The starting design is a nanobody that sits with all three CDR loops against a mostly helical surface of the competence protein ComFB from Actinomycetes. Every structure and binding effect described here is predicted by computation rather than measured.

Target sequence: MESADYLKRIDSLENEVASLKDVLLTLVGCVQYSADKPYDAYLCRMFLSNTERVNLTLILGGITTRLKGEKHSAKPKAPLADNASLMAAYDDEPMSVPEAIDLLSQVVGSANAAGVLTAFNQQYQNGLEFG

Starting nanobody: QVQLVESGGGLVQVGGSLRLSCVVSGSISSLYDIGWYRQAPGKRREMVADINNIGDTAYAGSVKGRFTISRDNAKKTSYLQMNNVKPEDTGVYYCRLFRSNGYWGQGTQVTVSS

Backbone model:
């Protein structure tokens, strides 16, 4: 009896969360083409946790440094170094655009990879050309 | 605790069709990005298709025009419709969530016979 009450409570909460996320997707539709903060606008529709968002931003930073042919000023340390994709973004070798897209596709999916990289470059004025 | 379970695999004749399903269960919202990968014997696991939470899709060149990825958020399910299958499509098909560490299903075998 008490377990059945908890199951009904959980179902109700999950429905409320789903409704809130539907409202958030509507709001994303209103802001998704922000010229001022295109990366932040892109992130709004991805619904990443704080940790996921930090990791993605660090990956994009490492990728951007390598796309520019520059050297990293700092590299991730533990516990961040446990993320294989993040460590791959901070290799020392220069990176091509196809390699950057391949790495990002593993992290966010191929449907998001080019868009998120473009949005990041635009917001932080990195001056890269992606076609 | 998130689990992905693939189903719908089996034997299909060259030129035939098959639909795979991936059901996501556990403490996760319908706002996830999902992908399908496959692994042929002796080969690396390769991307087949993915779909993000607003319905944008991407396909490997080898399957574009033949396979269609879709999702039903109410059922927490992704589908991979495989049409005009070729012997090269034989392998174990996995679904995956795109989160920092990734979540993978157990896989479902697809075998294309001539």
């Amino acid at each position: 009896m008490e377990s059945a009450d908890y199951l009904k409570r959980i179902d109700s909460l999950e429905n409320e969360v789903a409704s809130l996320k539907d409202v958030l997707l509507t709001l994303v539709g209103c802001v998704q083409y922000s010229a001022d903060k295109p990366y932040d606008a892109y992130l709004c529709r991805m619904f990443l946790s704080n940790t996921e968002r930090v990791n993605l931003t660090l990956i994009l930073g490492g990728i951007t440094t390598r796309l520019k042919g520059e050297k990293h000023s700092a590299k991730p340390k533990a516990p961040l170094a446990d993320n294989a994709s993040l460590m791959a973004a901070y290799d020392d070798e220069p990176m091509s655009v196809p390699e950057a897209i391949d790495l990002l596709s593993q992290v966010v999916g191929s449907a998001n990879a080019a868009g998120v990289l473009t949005a990041f470059n635009q917001q932080y004025q990195n001056g890269l050309e992606f076609g | 605790q998130v689990q992905l379970v693939e189903s719908g695999g089996g034997l299909v004749q060259v030129g035939g069709s098959l639909r795979l399903s991936c059901v996501v269960s556990g403490s996760i919202s319908s706002l996830y990005d999902i992908g399908w990968y496959r692994q042929a014997p002796g080969k690396r696991r390769e991307m087949v298709a993915d779909i993000n939470n607003i319905g944008d899709t991407a396909y490997a060149g080898s399957v574009k025009g033949r396979f269609t990825i879709s999702r039903d958020n109410a059922k927490k399910t992704s589908y991979l419709q495989m049409n005009n299958v070729k012997p090269e499509d034989t392998g174990v098909y996995y679904c995956r969530l795109f989160r920092s560490n990734g979540y993978w299903g157990q896989g479902t075998q697809v075998t294309v016979s001539s």

Numbering runs sequentially along each chain, not by an antibody scheme. The binder's Asp33, Asp50, Asn52, Ala58, Arg96 and Phe98 gather around the target stretch from Gln106 to Asn112. Binder Leu31 lies against target Lys21 and Phe47, binder Asn53 and Ile54 meet target Arg45, and Arg99 and Ser100 of CDR3 engage target Glu52.

## Variant 1: F98Y

F98Y scores below the starting design. Phe98 in CDR3 rests on target Val108 and Gly109, and with tyrosine there the nanobody cannot be placed reliably. The added hydroxyl may lack room or a hydrogen-bond partner.

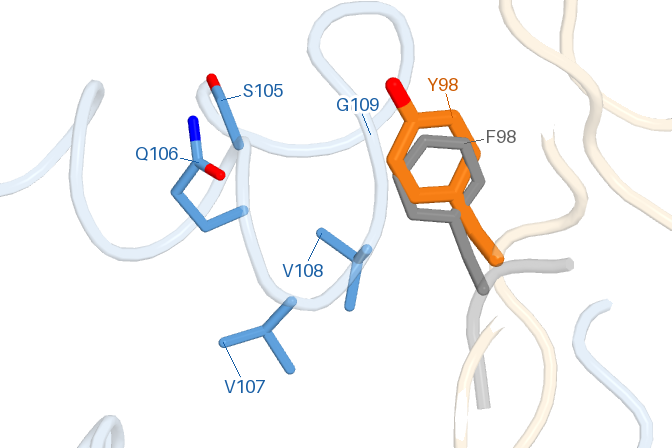
F98Y beside target Val108 and Gly109, with the old side chain gray, the new one orange and target residues blue. The close-ups each come from a single predicted structure, whose polar contacts are dashed; the discussion ignores those that don't recur across predictions.

## Variant 2: S29V and I54V

Together, S29V and I54V are expected to hurt. Ser29 in CDR1 has no steady contact, while Ile54 in CDR2 leans on target Arg45. A shorter valine could lose that packing, but the variant's pose is uncertain and either mutation could be responsible.

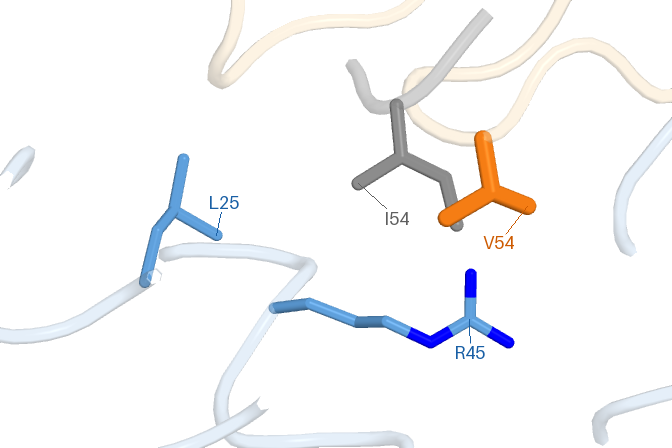
I54V with target Leu25 and Arg45.

## Variant 3: L31I and F98L

With L31I and F98L, the nanobody is predicted to bind more weakly. Both disturb hydrophobic packing: Leu31 against target Lys21 and Phe47, and Phe98 against target Val108 and Gly109. Side-chain shape may matter as much as hydrophobicity, though no dependable pose emerges to show how.

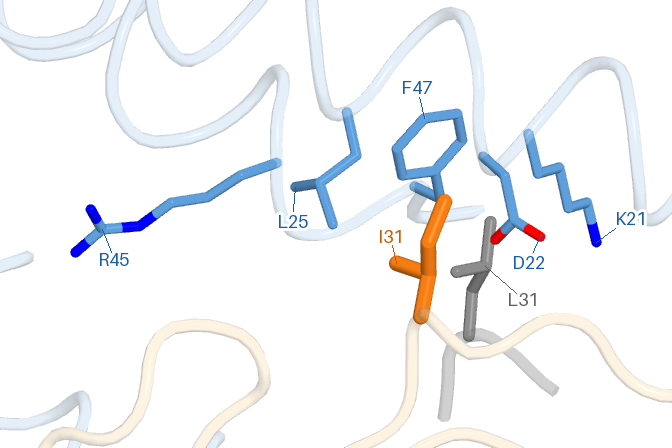
L31I near target Lys21, Leu25 and Phe47.

## Variant 4: L31R and F98V

Pairing L31R with F98V also scores below the start. Arginine brings a positive charge near target Lys21, and valine removes the ring that covers target Val108 and Gly109. Either is a plausible cost, and the new contacts remain unresolved.

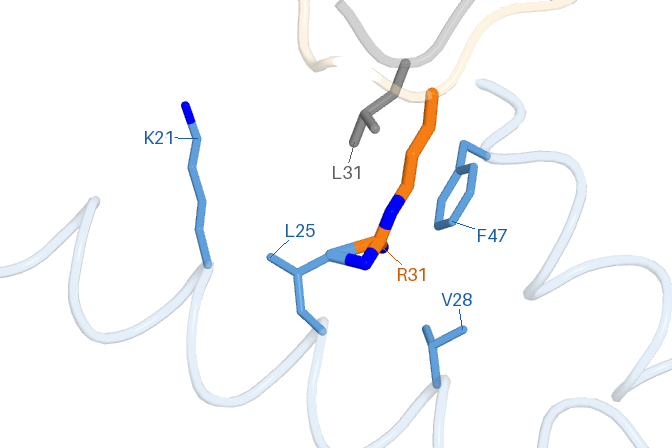
L31R among target Lys21, Leu25, Val28 and Phe47.

## Variant 5: R99N and S100L

Weaker binding is predicted for R99N with S100L. Binder Arg99 forms a salt bridge with target Glu52, which also hydrogen-bonds to the backbone of binder Ser100. The variant has no settled placement. Losing the charge pair is a likely cause, although leucine's bulk could also disturb the loop.

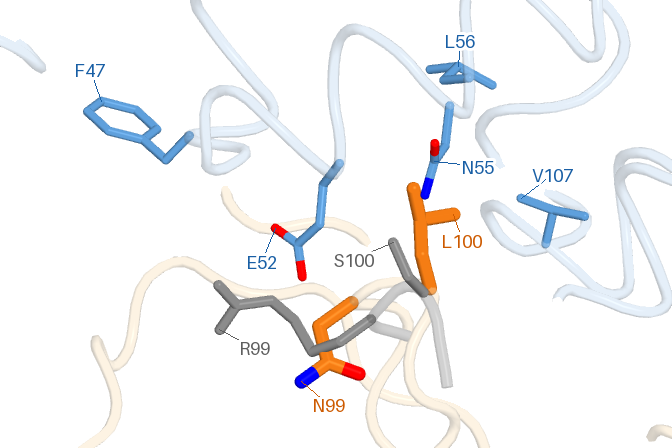
R99N and S100L with target Phe47, Glu52 and Leu56.

## Variant 6: S29W and R96T

The combination of S29W and R96T is expected to hurt. Binder Arg96 hydrogen-bonds to the backbone of target Gln106, probably beyond a threonine's reach, while tryptophan adds bulk where serine has no lasting contact. The modelled complex is unreliable, and the two effects cannot be separated.

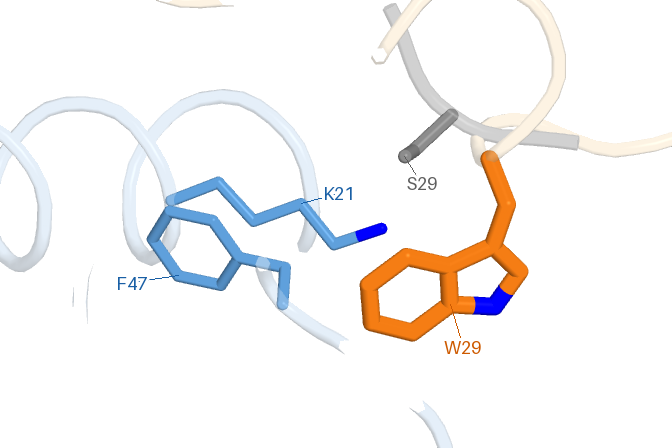
S29W near target Lys21 and Phe47, with the variant laid onto the earlier design's pose.

## Variant 7: S29D and N53D

S29D plus N53D scores below the starting design. Of the two original residues, only Asn53 holds the target, through a hydrogen bond to the Arg45 backbone. If that bond needs a side-chain donor, aspartate cannot supply one, but this is conjecture without a trustworthy pose or a single mutant.

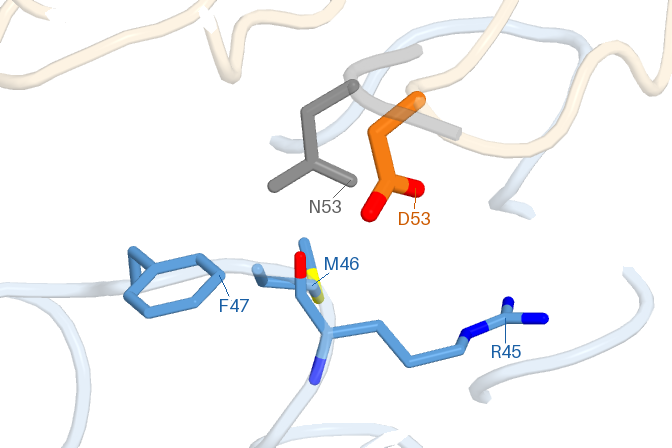
N53D beside target Arg45, Met46 and Phe47.

## Variant 8: L31M and N53T

L31M with N53T scores above the start and becomes the best design so far. Met31 keeps the packing against target Lys21 and Phe47 and also reaches target Leu25, as suits a longer, flexible hydrophobic chain. Thr53, whose hydroxyl can act as a donor, preserves the hydrogen bond to the target's Arg45 backbone. Elsewhere, binder Arg99 loses its packing against target Glu52. Both mutations are carried forward, and neither can take sole credit.

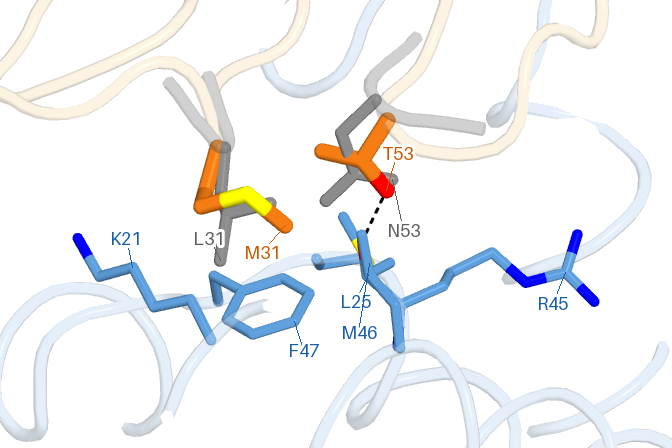
L31M and N53T with target Lys21, Leu25, Arg45 and Phe47.

## Variant 9: D56W

The D56W variant is predicted to bind far more weakly than the best design so far. In that design, Asp56 of CDR2 forms a salt bridge with target Arg45. Tryptophan removes the charge and adds a large ring, either of which could explain why the nanobody no longer settles into a clear pose.

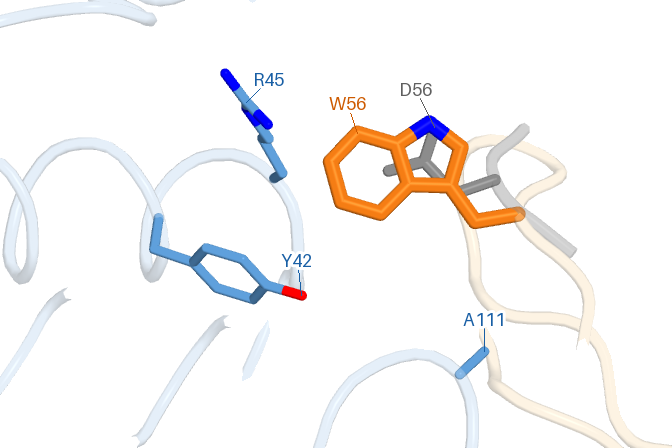
D56W near target Tyr42, Arg45 and Ala111.

## Variant 10: S29W

On its own, S29W is expected to hurt badly. Binder Ser29 now just grazes target Lys21, and with tryptophan the placement becomes doubtful. So slight a contact hardly explains the loss; the ring may crowd the target or reshape CDR1.

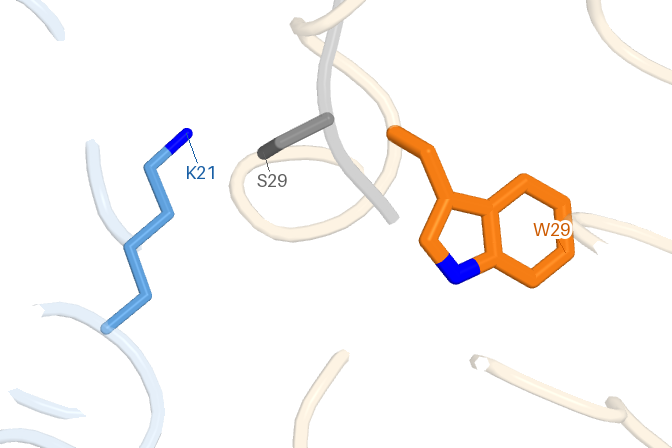
S29W beside target Lys21, with the variant superimposed on the earlier design's pose.

## Variant 11: I54K and N101G

A variant carrying I54K and N101G scores below the best design so far. Ile54 lies against target Arg45, so lysine would bring like charges together. Asn101 has no stable target contact, but glycine could loosen CDR3. The predicted arrangement is too uncertain to distinguish these explanations.

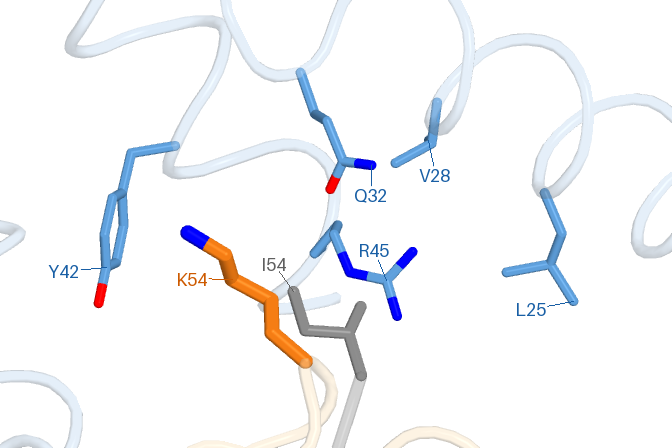
I54K with target Gln32, Tyr42 and Arg45.

## Variant 12: Y32F and D56E

Tighter binding is predicted for Y32F with D56E, and both join the best design so far. Binder position 32 makes no steady contact with either ring, and Glu56 keeps the salt bridge to target Arg45, so the contacts do not explain the gain. Glutamate's extra reach might improve the bridge, or phenylalanine might help CDR1 settle.

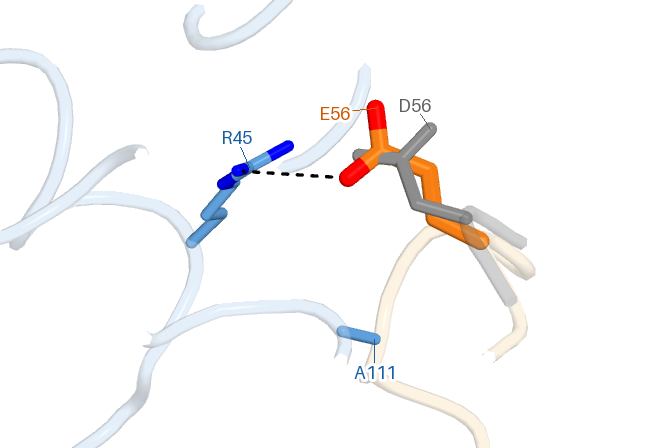
D56E with target Arg45 and Ala111.

## Variant 13: R96S and F98I

R96S with F98I scores far below the best design so far. Ser96 loses arginine's hydrogen bond to the target's Gln106 backbone. Phe98 by now spans target Gln106, Val107, Val108 and Gly109, whereas isoleucine covers only Val108 and Gly109. Binder Arg99 gains a hydrogen bond to the backbone of target Met46 and packing against target Leu48, apparently too little to compensate.

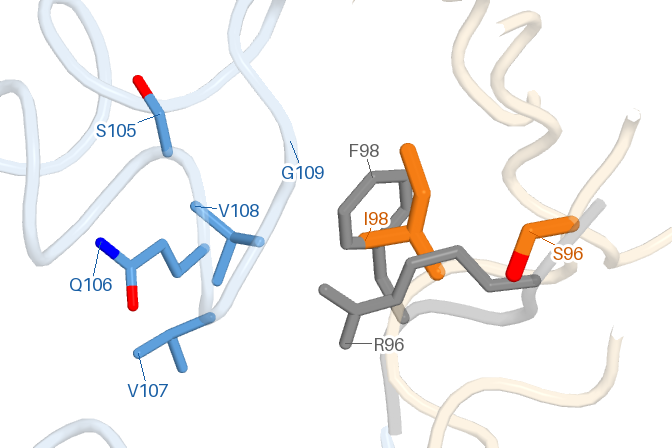
R96S and F98I along target Ser105 to Gly109.

## Variant 14: F98L

F98L alone is expected to hurt greatly. Where phenylalanine lies along target Gln106 to Gly109, leucine only brushes Gly109. Binder Arg96, though unchanged, also loses its bond to the Gln106 backbone. This suggests that the broad, flat ring both supplies packing and holds the neighbouring part of CDR3 in place.

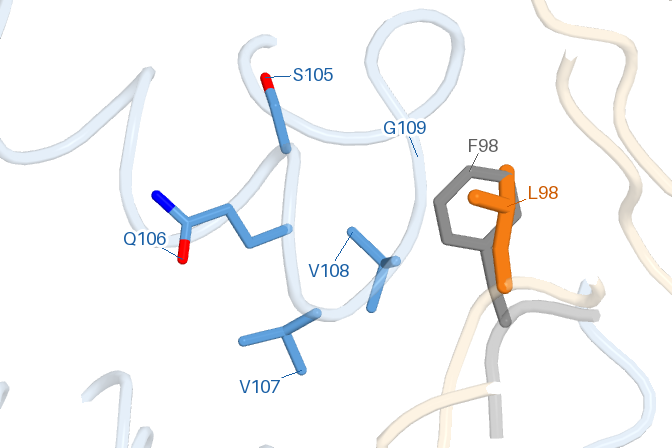
F98L beside target Ser105 to Gly109.

## Variant 15: D33S

D33S is expected to help, and it is kept. Asp33 in CDR1 hydrogen-bonds to target Asn112, whereas serine only skims target Val108 and Asn112. Contacts alone do not account for the gain. Perhaps stripping water from a carboxylate here costs more than its hydrogen bond repays.

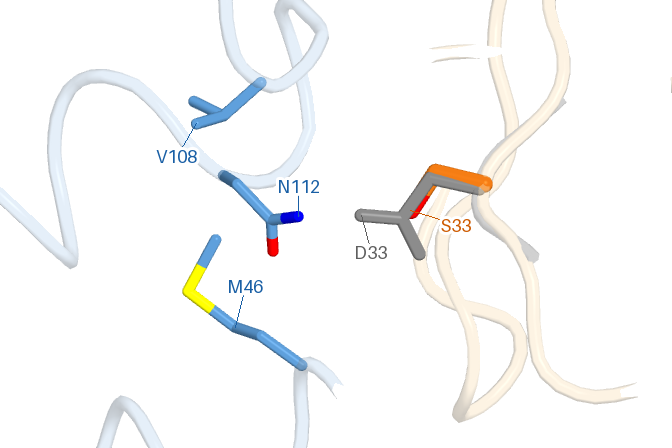
D33S with target Met46, Val108 and Asn112.

## The final design

The overall best design carries L31M, Y32F, D33S, N53T and D56E. It scores far above the start, and its interface is modelled with confidence.

Final nanobody: QVQLVESGGGLVQVGGSLRLSCVVSGSISSMFSIGWYRQAPGKRREMVADINTIGETAYAGSVKGRFTISRDNAKKTSYLQMNNVKPEDTGVYYCRLFRSNGYWGQGTQVTVSS

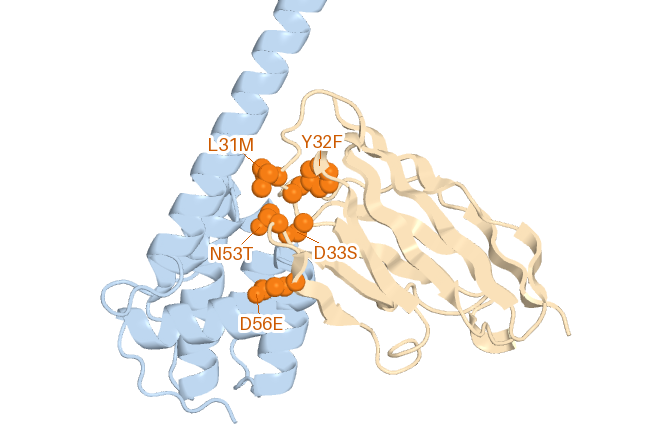
The final complex, with the target pale blue, the binder pale orange and the side chains that differ from the start as orange spheres.

## What this target wants

Along target Gln106 to Asn112, the predictions favor phenylalanine at binder position 98, with Arg96 reaching the target backbone and a small, neutral serine at position 33. Binder Asp50, Asn52 and Ala58 supply further hydrogen bonds or packing there, though they go untested.

Around target Arg45, the favored CDR2 offers an acid at position 56, hydrophobic isoleucine at 54 and hydrogen-bonding threonine at 53. In the final model, binder Met31 rests on target Phe47, binder Ser30 hydrogen-bonds to target Lys21, and binder Arg99 and Ser100 hold target Glu52.

The clearest things to avoid in the binder are tyrosine or leucine at 98 and tryptophan at 29 or 56. More tentatively, because these mutations come paired with others, the predictions disfavor positive charge at 31 or 54, an acid at 53, and loss of the arginine at 96 or 99.